Scientist: How does a nanobody grip a site made largely of aliphatic side chains and loop backbone, with charged residues along a neighbouring helix? Greasy surfaces need a close fit, and polar groups that lose their water need new partners.

The target is a molybdopterin oxidoreductase from Eubacteriales, possibly just one domain: MKELICIVCPKGCHLKVDEENGCAVTGNGCPRGAEYGKNELLHPTRVLTSTVKVAGGLHRRLPVKTSAPIPKGMLFEAVRLLDEVRLEAPVKAGQVVVPNVLGTGADIVATRSMEKAR

The starting nanobody is: QVQLQESGGGLVQAGGSLRLSCAASERTSSLSIMGWFRQGPGKEREFAAAIILSLDFPYYADSVKGRFTISRDNDKNTVYLQMNSLKPDDTAVYYCAARRNLGGGYWTRPEGMDYWGQGTQVTVSS

Structure prediction before any mutation:
């Protein structure tokens, strides 16, 4: 039995999803909550956090994240793509680093700013 | 400075195919992204397709997905756009574009590209 918070409406229902019984959902206040709970177990997603190289900055690498969760199965390939990224300082927090990463609809964005070193 | 040269444009009947080529003046190992934008009559230049060169990973606009395929040759100096099932709405000047760095901008927008070719006309007749 897995527990999660439904985010499809302001109620924030505490869902219980029975992965041993076809991902049956209880605790939902509406039919959309049942679908949400089932989908979360069948199609797991994660926010990726990592770093990328920066030229001309105070540090050599900058922290980044996905702007939204991406499919868990794509995390490894996304990290490999980030090894090819080279930013140039300055960088602003929230700046898009890679748009629509791997076709997911999510962007890779900077989580911190970085000033030029000189 | 990288120079880009398009070829392969022309006139084709609806339902037909064309293959565009874009040759870069230096080896594409100095570039991260190459791709294609298009500008139809009276319209703004819009993204069509791009490829992340180090990964051979393609991106497509929704309007061309499933019909267009972007690829590159073994020497990595040339990218291709295979355009199948062409429609009159695909009529446009097609521009090759390239970007050096894989980050720091929206390369699906014209402002995110560093280098541009002169364009090649594609006309799809009904």
């Amino acid at each position: 039995m897995k527990e999660l918070i439904c985010i499809v409406c302001p109620k924030g229902c505490h869902l219980k999803v029975d992965e041993e019984n076809g991902c049956a959902v209880t605790g939902n206040g509406c039919p959309r909550g049942a679908e949400y709970g089932k989908n979360e177990l069948l199609h797991p997603t994660r926010v990726l956090t990592s770093t990328v190289k920066v030229a001309g900055g105070l540090h050599r690498r900058l922290p980044v994240k996905t702007s939204a969760p991406i499919p868990k199965g794509m995390l490894f390939e996304a990290v490999r793509l980030l090894d090819e990224v080279r930013l140039e300082a300055p960088v602003k927090a929230g700046q898009v680093v890679v748009p629509n990463v791997l076709g997911t609809g999510a962007d890779i964005v900077a989580t911190r700013s970085m000033e030029k070193a000189r | 400075q990288v120079q880009l040269q398009e070829s392969g444009g022309g006139l084709v009947q609806a339902g037909g195919s064309l293959r565009l080529s874009c040759a870069a003046s230096e080896r594409t190992s100095s570039l991260s992204i190459m791709g294609w934008f298009r500008q139809g009559p009276g319209k703004e230049r819009e993204f069509a397709a791009a490829i992340i060169l180090s990964l051979d990973f393609p991106y497509y606009a929704d309007s061309v997905k499933g019909r267009f395929t972007i690829s590159r040759d073994n020497d990595k100096n040339t990218v291709y756009l295979q355009m199948n099932s062409l429609k009159p709405d695909d009529t446009a000047v097609y521009y090759c574009a390239a970007r050096r760095n894989l980050g720091g901008g929206y390369w699906t927008r014209p402002e995110g590209m560093d280098y541009w070719g002169q364009g090649t006309q594609v006309t799809v007749s009904s």

Colleague: Residues are numbered sequentially along each chain, without an antibody scheme. All the structures and binding changes here are computed predictions, not laboratory measurements.

Scientist: The first trial is T108→F in the binder's CDR3, where threonine has no steady contact with the target. What happens?

Colleague: It is expected to enhance affinity, and it becomes the working design. F108 rests on target P99, probably because the larger aromatic side chain reaches a proline ring that threonine cannot.

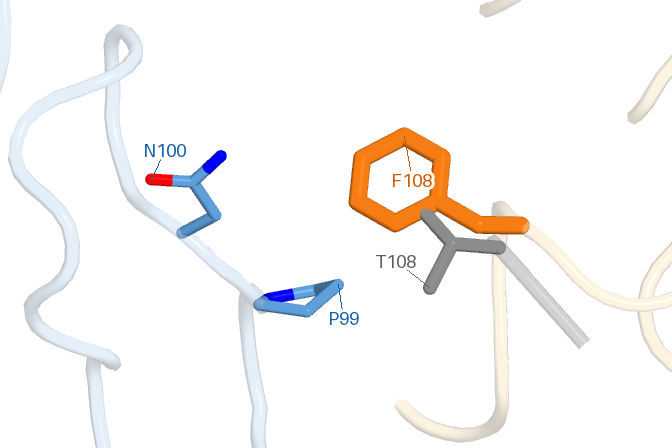
T108→F near target P99 and N100, with the old side chain gray, the new one orange and target residues blue. Dashes in these pictures mark polar contacts in a single prediction; the text follows the consensus of the predictions, so the two can differ.

Scientist: What about S54→K in CDR2? The serine hydrogen-bonds to E84 on the target's helix.

Colleague: The prediction is enhanced affinity, so the mutation is carried forward. K54 lies against E84 and forms a salt bridge with it, suggesting a benefit from pairing opposite charges.

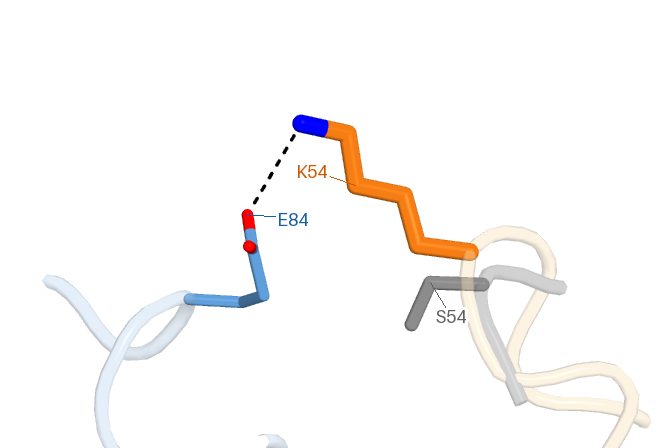
S54→K beside target E84.

Scientist: Now Y106→N with R109→E, both in CDR3. In the working design, neither residue steadily touches the target.

Colleague: Together they are expected to enhance affinity, and both stay. The new residues make no steady contact either, so the contacts don't explain the gain, and neither mutation can be credited alone.

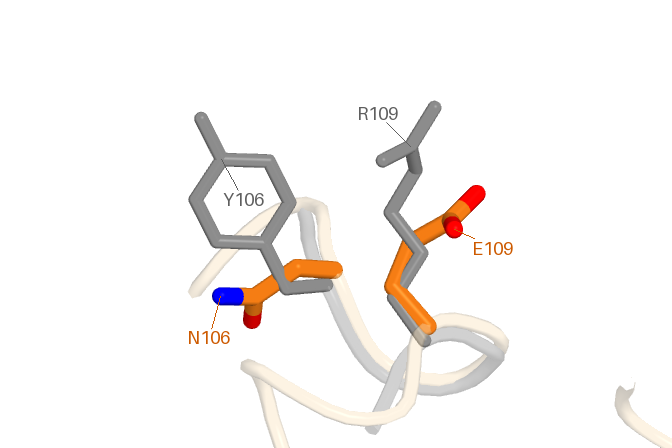
Y106→N and R109→E, with no target residue close enough to draw.

Scientist: Binder G105 makes a backbone-to-backbone hydrogen bond with target V96. How does G105→M fare?

Colleague: A large reduction in affinity is expected, so glycine stays. Methionine lies against V96, but the backbone bond is gone. A long side chain probably keeps the two backbones from approaching closely.

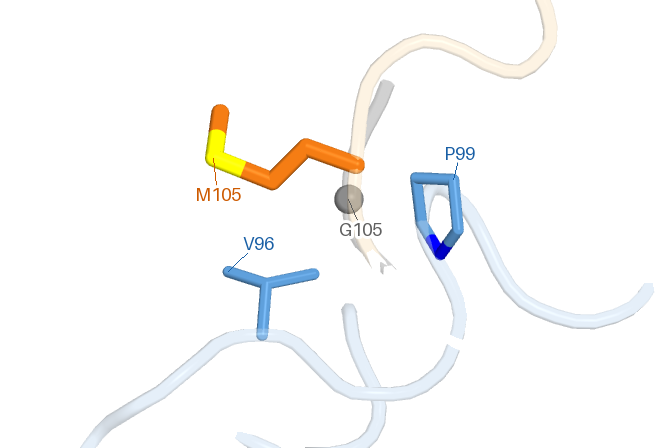
G105→M near target V96 and P99.

Scientist: Suppose G105→F comes with L55→D. The glycine has that bond to V96, and the CDR2 leucine sits against target L81.

Colleague: The pair is expected to reduce affinity sharply and is dropped. No reliable binding arrangement emerges. The ring may crowd the target loop, and aspartate is a poor partner for leucine, but their effects can't be separated.

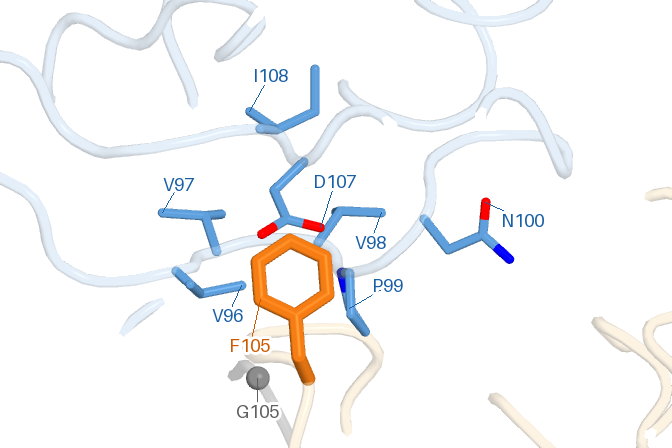
G105→F laid onto the earlier design's pose, near target V96, V97, V98, P99, N100, D107 and I108.

Scientist: And L31→F in CDR1 with D56→A in CDR2? Neither original residue has a lasting target contact.

Colleague: Expected affinity is essentially unchanged, and the working design stands. The replacements also stay clear of the target, which probably explains the indifference.

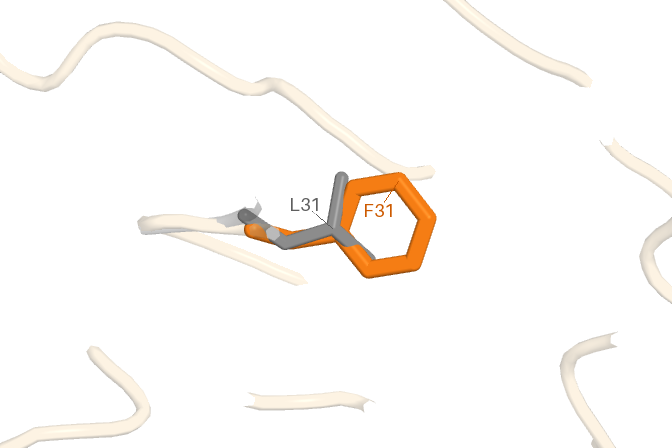
L31→F, with no target residue close enough to draw.

Scientist: Next come W107→F and F108→V. The binder's tryptophan covers target V98 and P99, and its phenylalanine also meets P99.

Colleague: These are expected to reduce affinity greatly, so neither is kept. F107 retains only P99, and V108 has no steady contact. Binder G104 also loses its backbone bond to target V97, while binder N101 gains contact with target R86 and binder L102 bonds to that residue's backbone. Shrinking both side chains seems to let CDR3 shift, and the new contacts apparently don't compensate.

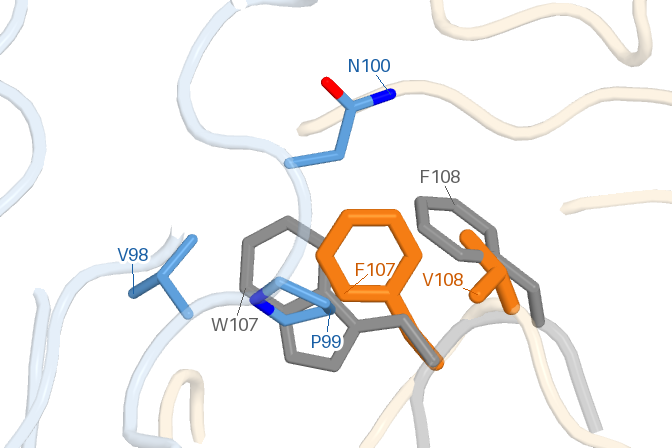
W107→F and F108→V near target V98, P99 and N100.

Scientist: What of I52→V with L102→R in the binder? I52 touches target L81, and L102 nestles against target E84 and V85.

Colleague: Predicted affinity falls steeply, and the pair is set aside. The variant has no dependable placement on the target. Valine shortens a hydrophobic contact, while arginine brings length and charge next to V85, despite the nearby glutamate. Either could be responsible.

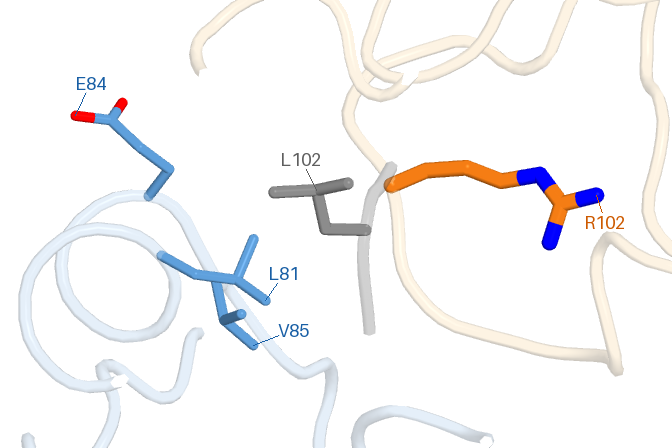
L102→R laid onto the earlier design's pose, near target L81, E84 and V85.

Scientist: Take K54→R with Y59→L, both in CDR2. K54 has its salt bridge to E84. Y59 leans on target N100 and hydrogen-bonds to the backbone of target N100 and L102.

Colleague: This trial is expected to reduce affinity markedly, so both originals remain. The binding geometry becomes uncertain. Arginine preserves the charge whereas leucine cannot make tyrosine's side-chain hydrogen bonds, which makes Y59→L the likelier cause, though it isn't isolated.

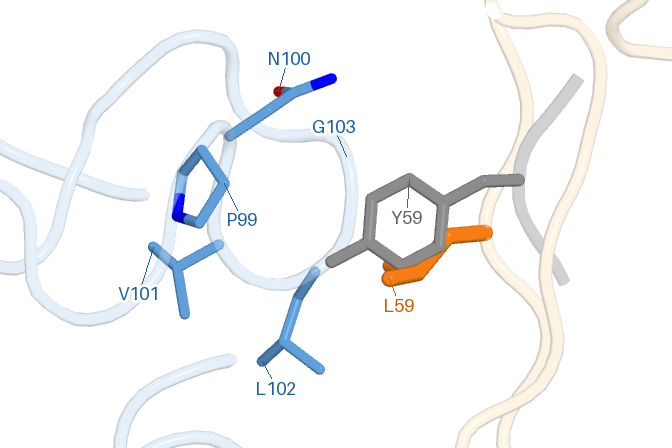
Y59→L near target P99, N100, V101, L102 and G103.

Scientist: How about binder L102→W alone, replacing the leucine against target E84 and V85?

Colleague: Much reduced affinity is expected, and leucine stays. The prediction settles on no convincing complex. Tryptophan is hydrophobic too, so its bulk and shape are the likely trouble, as they may be for arginine here.

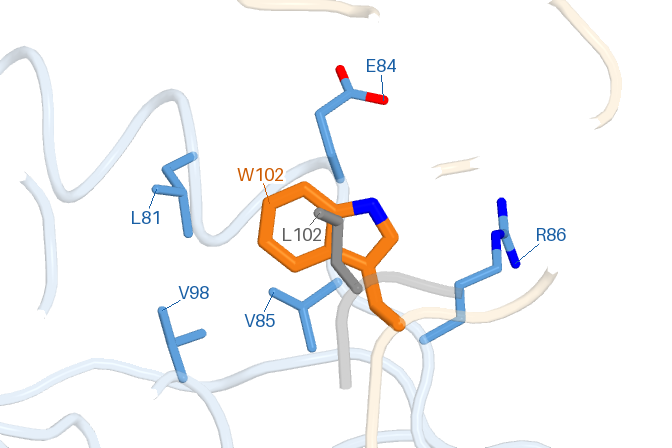
Binder L102→W near target L81, E84, V85, R86 and V98.

Scientist: What does K54→S do? It puts the original serine in place of the lysine paired with target E84.

Colleague: It is expected to leave affinity about the same, and the working design keeps lysine. Serine hydrogen-bonds to E84 again. That tempers the earlier gain: with the later CDR3 mutations present, either polar partner seems adequate, and the contacts don't reveal why.

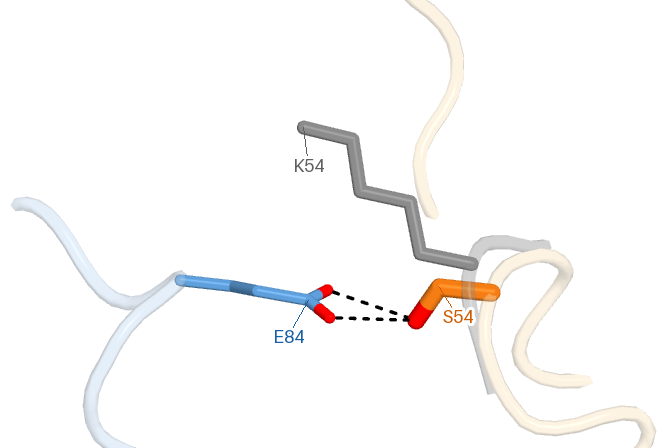
K54→S beside target E84.

Scientist: Then G105→L with F108→V, at the binder residues that bond to target V96 and rest on target P99?

Colleague: They are expected to reduce affinity substantially and aren't adopted. No trustworthy binding mode is found. Leucine may obstruct the backbone approach, as methionine seems to, while valine may fall short of the proline.

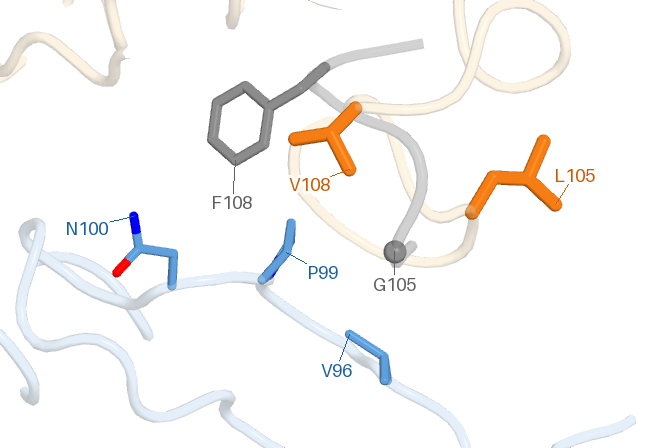
F108→V and G105→L near target V96, P99 and N100.

Scientist: Consider Y59→S by itself. The tyrosine contacts target N100 and bonds to the backbone there and at target L102.

Colleague: A major loss of affinity is predicted, so tyrosine remains. The nanobody can't be placed with confidence. Serine has a hydroxyl, but probably lacks both the reach to deliver it and the ring surface to cover N100.

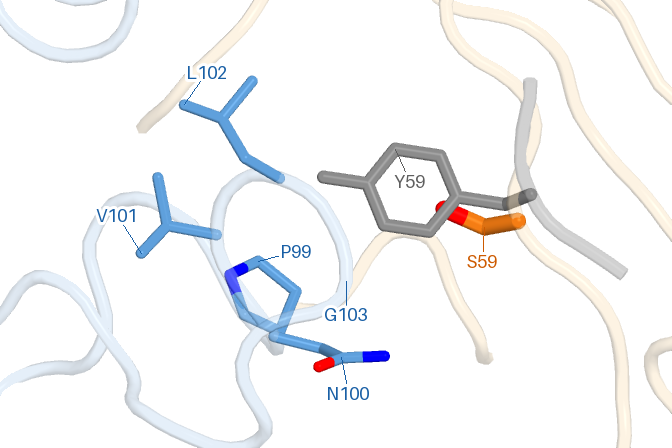
Y59→S near target P99, N100, V101, L102 and G103.

Scientist: And G105→A, again at the glycine whose backbone pairs with target V96?

Colleague: Little change in affinity is expected, and glycine is retained. Alanine touches V96 and, like methionine, lacks the backbone bond. Losing that bond therefore can't by itself explain methionine's result. Size is the better explanation, with room for a methyl group but apparently not a long chain.

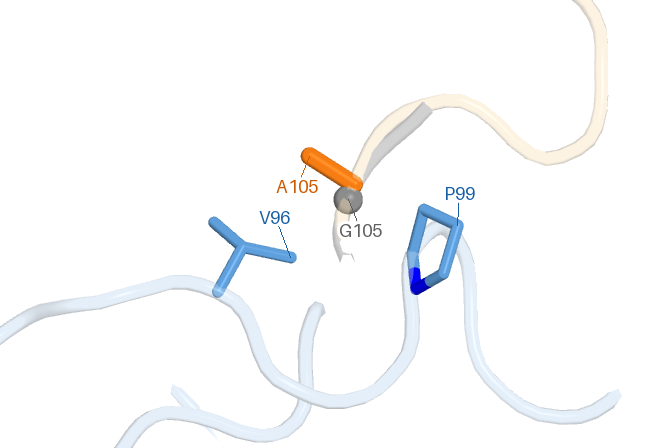
G105→A near target V96 and P99.

Scientist: Binder G103 only grazes target V85, R86, L87 and V97. What comes of G103→L?

Colleague: It is expected to reduce affinity severely and is discarded. No well-defined complex results. Those light contacts may mark a gap too narrow for leucine, or CDR3 may need a backbone bend that glycine makes easily.

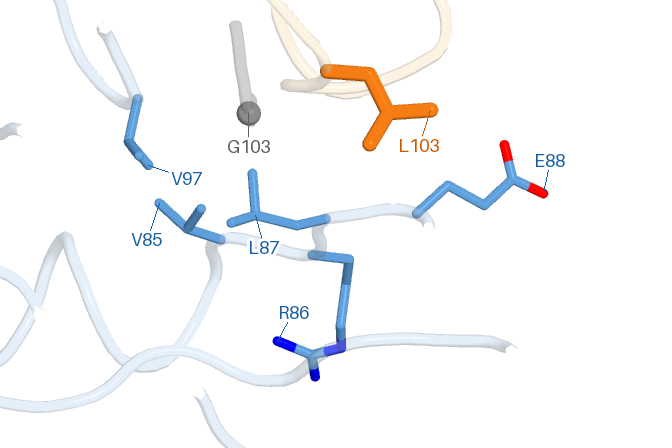
Binder G103→L near target V85, R86, L87, E88 and V97.

Scientist: How does L55→R turn out, replacing the binder leucine against target L81?

Colleague: Affinity is expected to hold roughly level, so leucine stays. Arginine instead lies along target R80 and hydrogen-bonds to its backbone. That bond may offset the lost L81 contact and the repulsion between neighbouring positive charges.

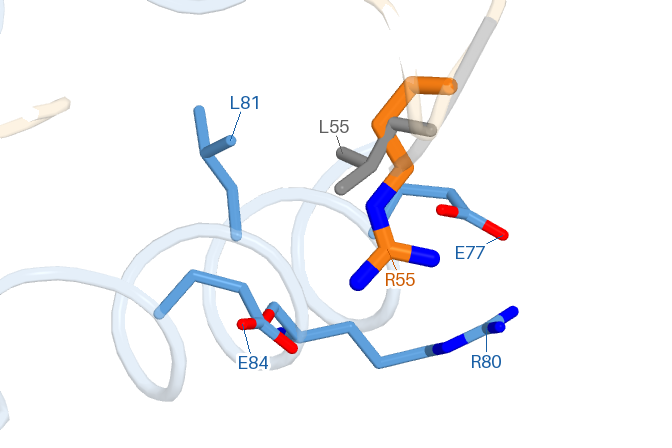
L55→R near target E77, R80, L81 and E84.

Scientist: What about Y59→F with G105→V? The tyrosine bonds to the target backbone at N100 and L102, and the glycine at V96.

Colleague: The combination is expected to reduce affinity considerably, and the working design is unchanged. Its position on the target is left unresolved. Phenylalanine lacks the hydroxyl and valine adds branching near the target backbone, so the hydroxyl's own worth remains unknown.

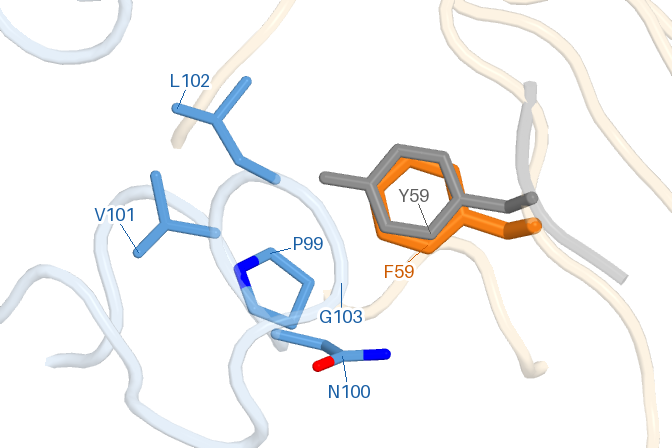
Y59→F near target P99, N100, V101, L102 and G103.

Scientist: Which design comes out best overall?

Colleague: The one carrying S54→K, Y106→N, T108→F and R109→E. It is expected to enhance affinity greatly over the start, and its interface is predicted with confidence.

Its sequence is: QVQLQESGGGLVQAGGSLRLSCAASERTSSLSIMGWFRQGPGKEREFAAAIILKLDFPYYADSVKGRFTISRDNDKNTVYLQMNSLKPDDTAVYYCAARRNLGGGNWFEPEGMDYWGQGTQVTVSS

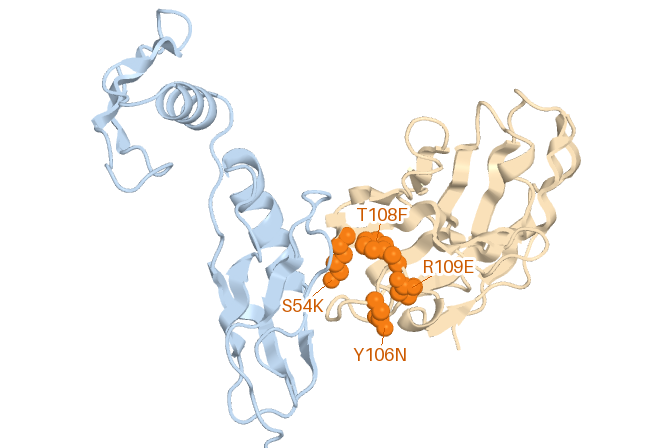
The final complex, with the target pale blue, the binder pale orange and side chains that differ from the start as orange spheres.

Scientist: So what does this target want from a binder?

Colleague: The predictions favor a CDR3 that fits closely along the target loop. That means glycine at binder 103 and glycine or alanine at 105, flanking G104 and its backbone bond to target V97. Aromatic W107 and F108 cover target P99, with W107 also reaching V98. Further along the loop, binder Y59 supplies reach and backbone hydrogen bonds, while binder F57, never varied, meets target L102.

Toward the helix, they favor leucine at binder 102 against target E84 and V85, and lysine or serine at 54 for E84. Binder I52 and L55 cover target L81, although 55 also accepts arginine. N106 and E109 are favored as a pair, for reasons the contacts leave open.

The changes to avoid are bulk at binder 103 or 105, tryptophan at 102, a short side chain at 59, and shrinking 107 and 108 together. In these predictions, added hydrophobic surface helps where it reaches the target's proline, but is costly where the binder already appears to fit tightly.